Side-chain changes in a minibinder against a bacterial restriction endonuclease

Target, a bacterial restriction endonuclease or one domain of it: MNGTQSQFAASIRDCRATLAQHLAEAIKELHWKDFETLVDLVFRAAGWIRVSVLGQHAKGLDLELVEPIMGDRYVVQVKSCAGLSDVLSTAEQFSRHEYRRVFFVVHTPDTSITNATKIPKHVELVPPERLADLAANAGLTGWIEDKVS

Starting binder: QLSPSDRRIARRLIRKFRREFDSPDGMKKLRRAFGFDDDDFDDDDDEGNFLKYHMFFRRKLRRYLRRR

All structures and binding effects here are computed predictions, not experimental measurements.

Would N49H alter predicted binding relative to the parent, the best design so far, here the starting binder?

Prediction: Yes, it probably binds more weakly, and the parent stays. The binder's loop residue N49 rests against target R130. Histidine keeps that contact and adds a hydrogen bond to it, so the contacts do not explain the likely loss.

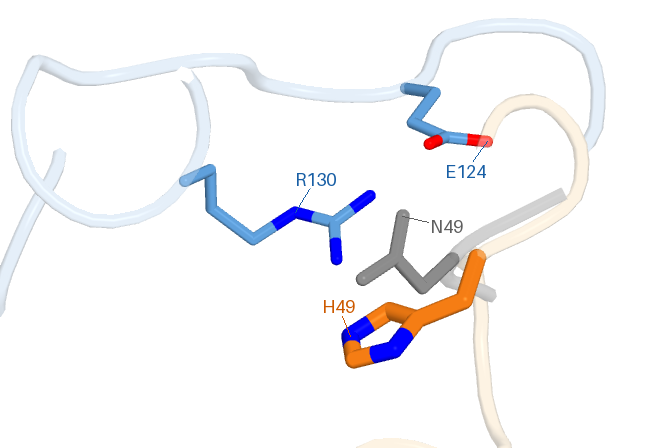
N49H near target E124 and R130, with the old side chain gray, the new one orange and target residues blue. The close-ups each come from a single predicted structure, whose polar contacts are dashed; the text counts only contacts that most of the models share.

Should we expect F56M to bind worse than the parent?

Prediction: Yes, worse, so F56 stays. In the binder's third helix, its ring lies against target N137, whereas methionine finds no steady contact. The binder's loop also loses its D40 salt bridge to target R16 and its N49 contact with target R130. A rigid ring may hold this spot better than a flexible chain.

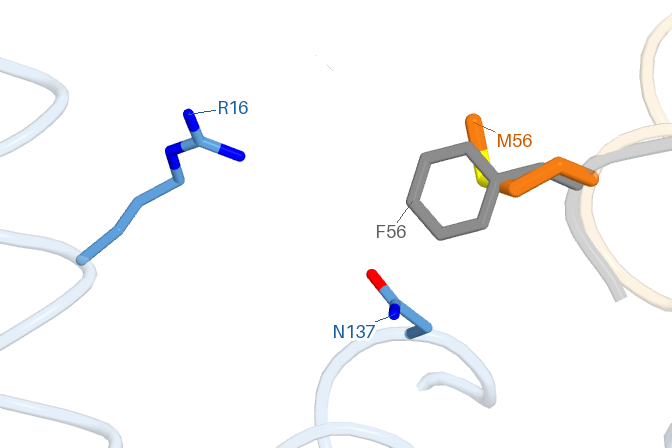
F56M with target R16 and N137.

With F50R, is the binder predicted to become less sticky toward the target?

Prediction: Yes, far less sticky, and the change is dropped. F50, in the binder's third helix, nestles among target W48, Y74, R101 and F103, while its backbone hydrogen-bonds to target E124. The arginine variant cannot be placed reliably. A positive charge probably suits neither the aromatic surroundings nor the neighbouring target arginine.

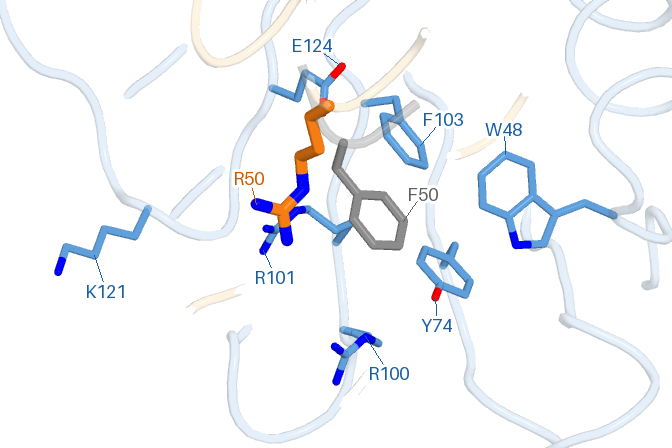
F50R laid onto the parent's pose, with target W48, Y74, R101, F103 and E124.

Would F21M make any difference to predicted binding?

Prediction: No, essentially none, so the parent stays. F21, in the binder's first helix, only grazes target R101, and methionine likewise brushes target R100 and R101. The position seems too peripheral for this swap to matter.

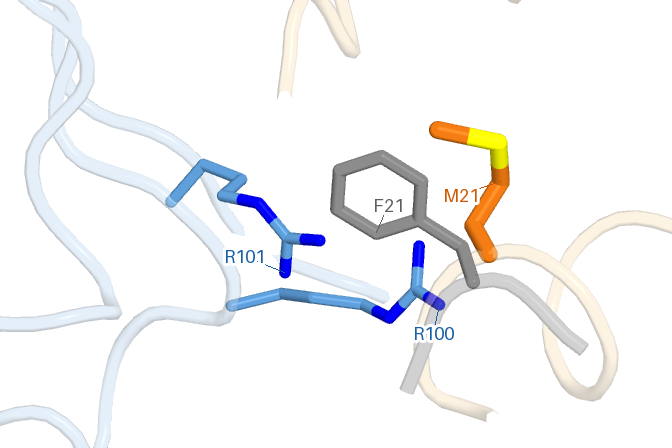
F21M beside target R100 and R101.

Is D39E expected to bind worse than the parent?

Prediction: No, about the same, and it is not kept. The binder's loop residue D39 hardly reaches target A9 and R13. The longer glutamate leans on R13 and gains a backbone hydrogen bond to it, without evident benefit.

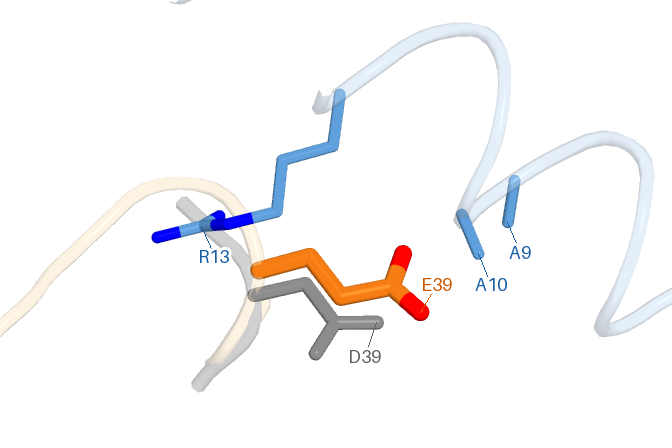
D39E with target A9, A10 and R13.

Does R7W loosen the binder's predicted grip?

Prediction: Yes, greatly, so R7 stays. From the binder's first helix, this arginine hydrogen-bonds to the backbone of target P68 and lies against target I69. With tryptophan, no dependable bound arrangement emerges. The bulky ring presumably cannot reproduce arginine's flexible reach to the target backbone.

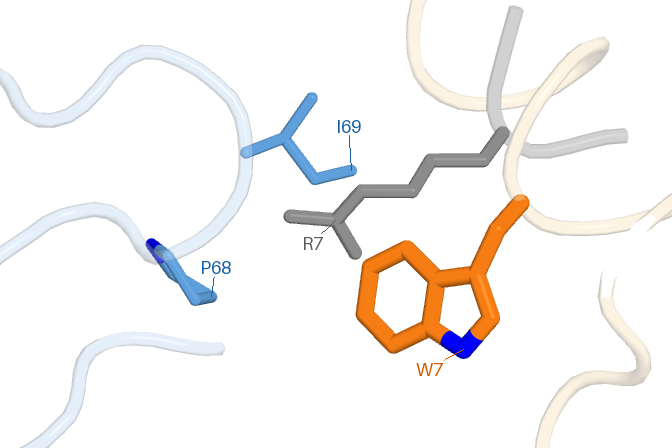
R7W near target P68 and I69.

Would K52W shift predicted binding relative to the parent?

Prediction: Yes, it binds more weakly and is set aside. K52, in the binder's third helix, forms a salt bridge with target D133, which tryptophan trades for packing against target L134. Some contacts appear elsewhere, but binder D40 and F56 lose theirs with target R16 and N137, respectively. The charge pair seems worth more than added hydrophobic surface.

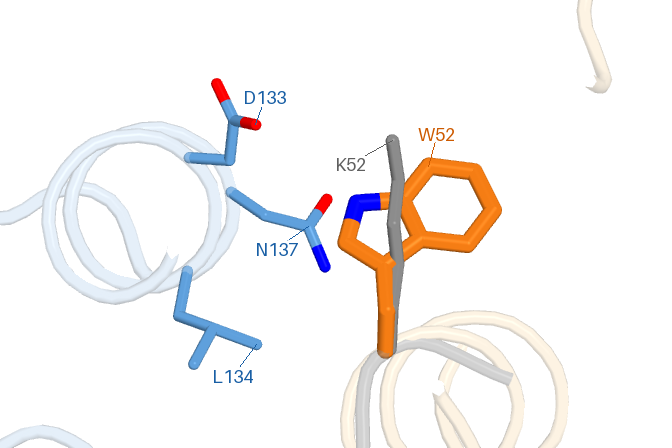
K52W with target D133, L134 and N137.

Should we expect weaker binding from R58H?

Prediction: No, it should bind better, and it becomes the parent. R58, in the binder's third helix, forms a salt bridge with target E67. Histidine instead settles against target A46 and G47, and binder R18 gains a hydrogen bond to target Y74. A compact ring may fit against these small residues well enough to outweigh the lost charge pair.

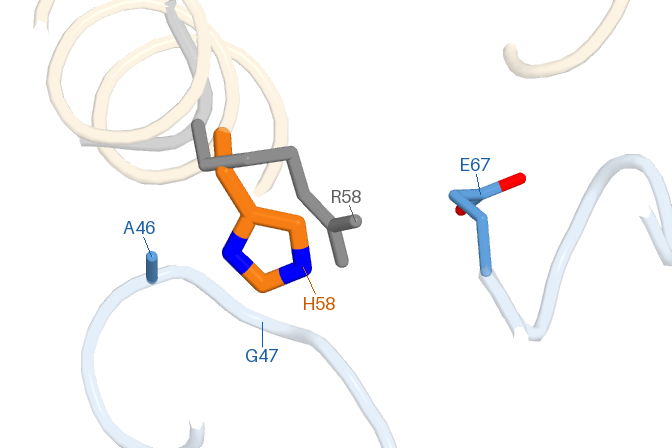
R58H with target A46, G47 and E67.

With H54E, does the modelled binder become less sticky?

Prediction: Yes, much less, so H54 stays. This histidine in the binder's third helix hydrogen-bonds to the backbone of target A46 and rests against target A46 and W48. Glutamate pairs with target R100 instead, and binder F50 loses target W48 while gaining R100. The new salt bridge apparently cannot repay the disturbed aromatic packing.

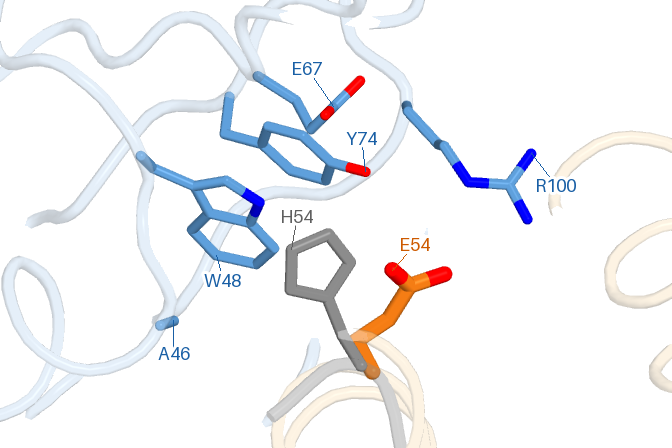
H54E among target A46, W48, E67, Y74 and R100.

Would R11W leave predicted binding any different?

Prediction: Yes, weaker, and the parent stands. R11, in the binder's first helix, hydrogen-bonds to the backbone of target I69 and touches target M70. Tryptophan covers both but loses the hydrogen bond, and among shifts elsewhere, binder R18 loses its bond to target Y74. Extra packing seems a poor substitute for these polar links.

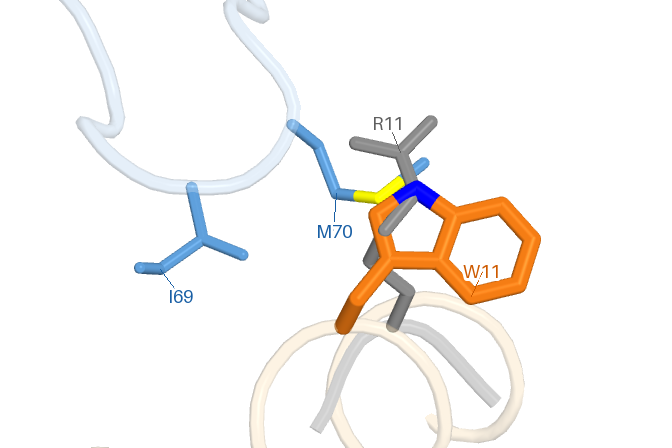
R11W beside target I69 and M70.

Is H58K expected to bind less well than the parent?

Prediction: Yes, far less well, so H58 stays. The binder's histidine sits against target A46 and G47, while the lysine variant has no trustworthy placement on the target. As with the original arginine, a long, positive side chain may be ill suited to this spot.

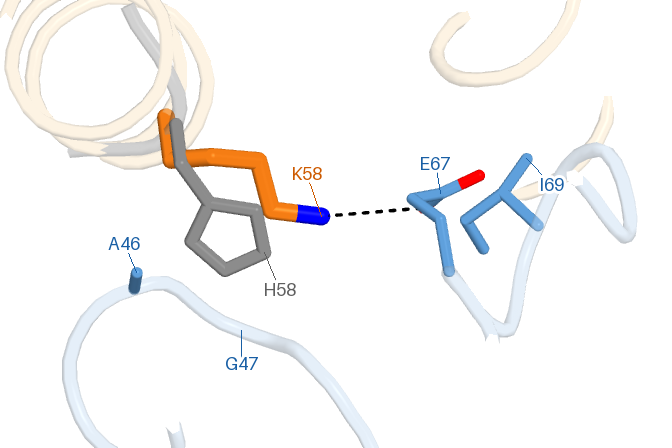
H58K with target A46, G47, E67 and I69.

Does R15L reduce the binder's predicted stickiness?

Prediction: No, it is about equally sticky, and R15 is retained. Both side chains lie against target M70 from the binder's first helix, which suggests that arginine's hydrocarbon stem matters more here than its charge. Binder R18 loses its hydrogen bond to target Y74 at no clear cost.

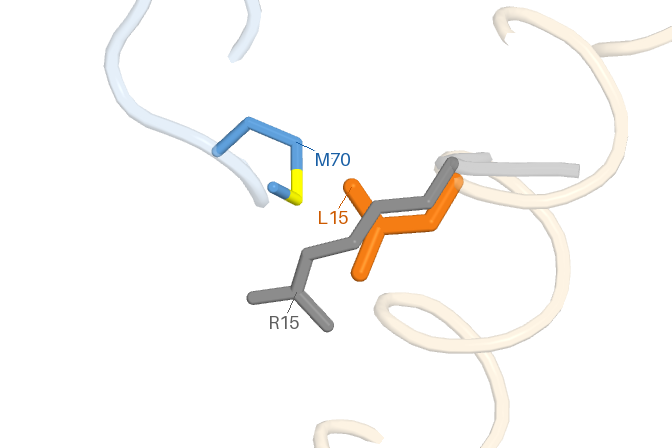
R15L next to target M70.

Would D39S affect how tightly the binder is predicted to hold?

Prediction: Yes, it holds more tightly, and D39S joins R58H in the parent. In the binder's loop, D39 by now rests on target R13, whereas serine only skims target R13 and R16. The contacts do not account for the gain, particularly as a negative charge is removed near positive residues.

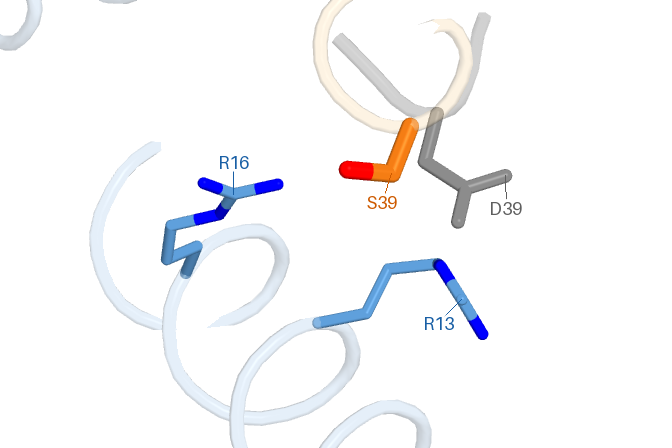
D39S with target R13 and R16.

Should we expect H58M to bind worse than this parent?

Prediction: Yes, far worse, and it is discarded. Where binder H58 lies against target A46 and G47, methionine makes only glancing contact with target A46 and I69. Its neighbours gain some contacts, but binder K52 and M55 lose target L134 and N137, respectively. A flexible nonpolar chain may seat the third helix less well than the ring.

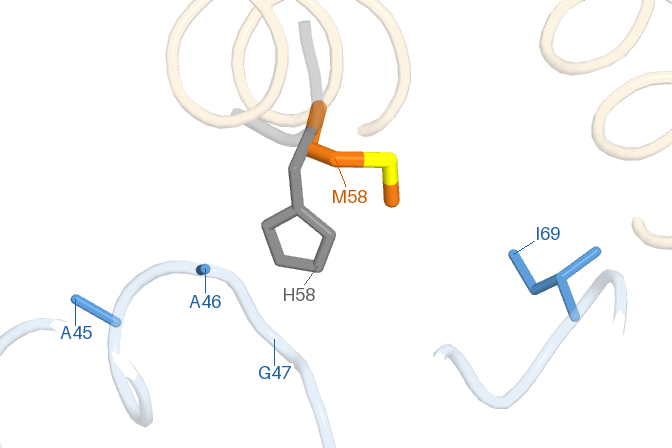
H58M near target A45, A46, G47 and I69.

With H58V, is the binder predicted to cling less well?

Prediction: Yes, much less well, so histidine again stays. Valine scarcely reaches target A46 and loses target G47. Despite some gains elsewhere, hydrogen bonds from binder R7 to target I69 and from binder D44 to target R130 disappear. Being compact is evidently not enough, and histidine's flat shape or polarity may be what counts.

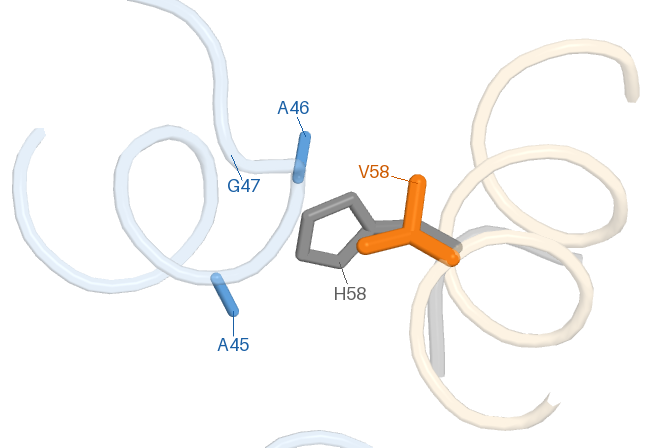
H58V beside target A45, A46 and G47.

Would L51A make predicted binding differ from the parent's?

Prediction: Yes, it binds more strongly, and the change is carried forward. L51, in the binder's third helix, contacts target F43, W48, F103 and L134. Alanine keeps F103, L134 and the backbone hydrogen bond to target E124. In the binder's loop, the backbones of D45 and E47 replace that of D44 in bonding to target R130. The smaller side chain may let helix and loop settle more comfortably.

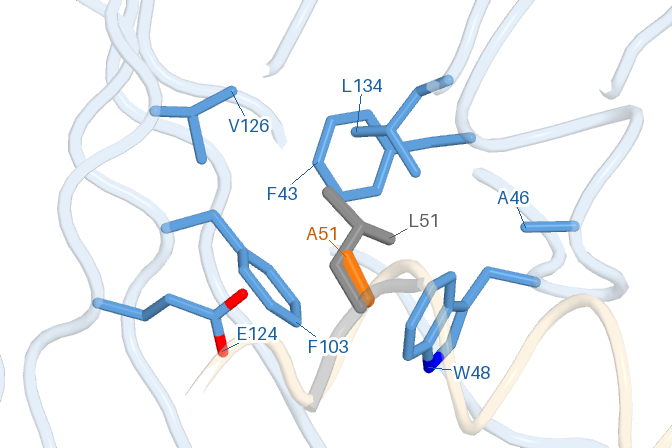
L51A among target F43, W48, F103, E124 and L134.

Is S39D expected to weaken binding?

Prediction: Yes, it binds worse, so S39 stays. In this parent the binder's loop serine lies against target R13, which the restored aspartate hardly touches. This agrees with the earlier step in the opposite direction, and suggests that a small neutral residue suits the loop here.

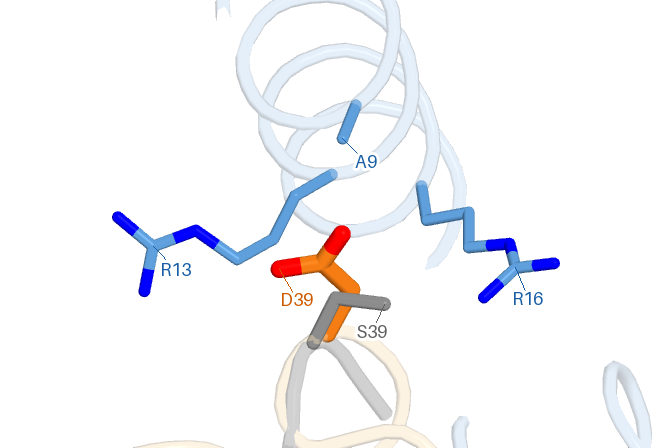
S39D with target A9, R13 and R16.

Does D45F make the modelled binder less sticky?

Prediction: Yes, far less sticky, and the parent is kept. The backbone of binder D45 hydrogen-bonds to target R130, while phenylalanine has no lasting target contact. The binder's loop rearranges, with E47 releasing R130 as D46 and G48 engage it. A large hydrophobic ring may push this acidic loop into a less favourable shape.

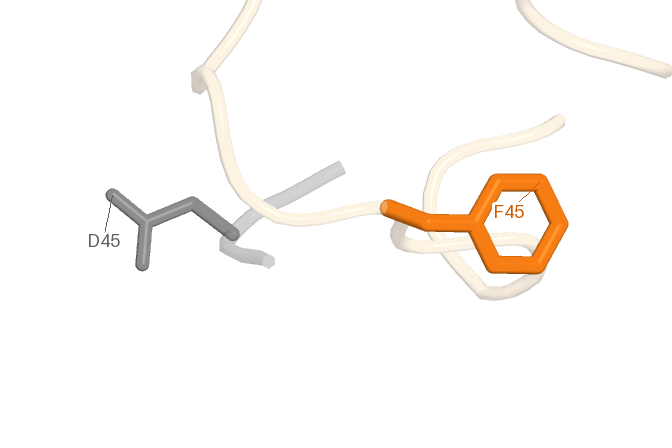
D45F, with the parent laid onto the new pose and no target residue close enough to draw.

Would D46E have any effect on predicted binding?

Prediction: Yes, it weakens it, so D46 stays. This binder loop residue sits near the like charge of target D133, while glutamate has no consistent target contact. Escaping that repulsion might seem helpful, but binder D45 loses its backbone bond to target R130, and binder H54 its packing against target A46. Those losses may outweigh a new salt bridge between binder R18 and target E67.

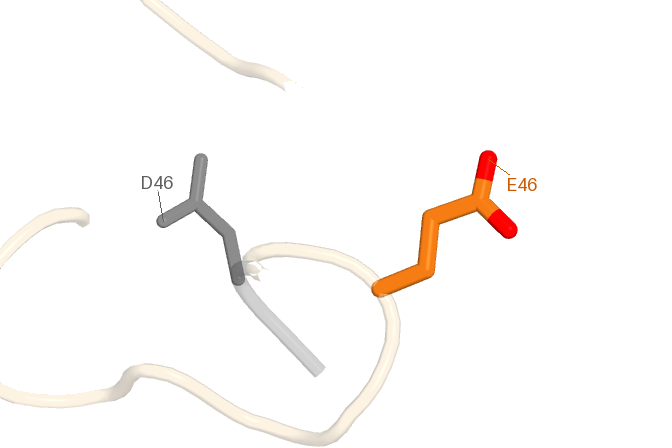
D46E, with the parent overlaid on the new pose and no target residue near enough to show.

Which design comes out best overall?

Prediction: The one carrying D39S, L51A and R58H. It is expected to bind far better than the starting binder, and its interface is modelled with confidence.

Final binder: QLSPSDRRIARRLIRKFRREFDSPDGMKKLRRAFGFDDSDFDDDDDEGNFAKYHMFFHRKLRRYLRRR

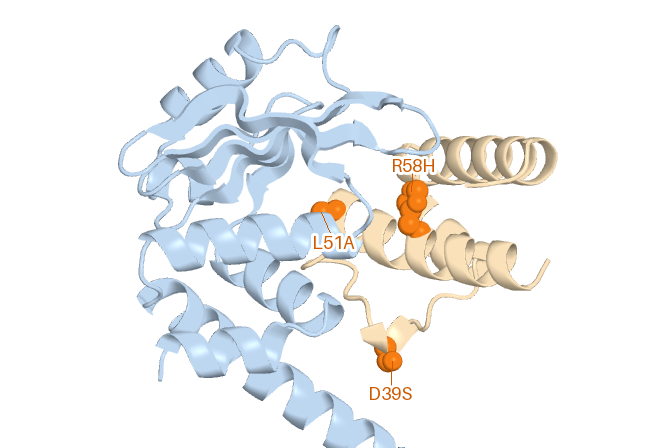
The whole final complex, with the target pale blue, the binder pale orange and the side chains from D39S, L51A and R58H as orange spheres.

What does this target want from a binder?

The predictions favour a third helix with an aromatic residue at binder position 50, set among target W48, Y74, R101 and F103, and a small alanine rather than leucine at 51. Along that helix they prefer lysine at 52 to pair with target D133, histidine at 54 against target A46 and W48, and phenylalanine at 56 against target N137. At binder position 58, histidine is preferred to arginine, lysine, methionine and valine, although its contact moves from target A46 and G47 to E67 in the final design.

In the binder's first helix, the predictions favour arginines at 7 and 11 that can hydrogen-bond to the target backbone around I69, while position 15 tolerates leucine and 21 methionine. In the binder's loop they favour serine over aspartate at 39, near target R13, along with aspartates at 45 and 46 and probably asparagine at 49, in the stretch that meets target R130.

They argue against putting arginine at binder position 50 or glutamate at 54, and against bulky aromatics in place of the charged residues at 7, 11, 45 and 52. On this target, predicted binding seems to depend more on how a side chain fits than on how much surface it touches.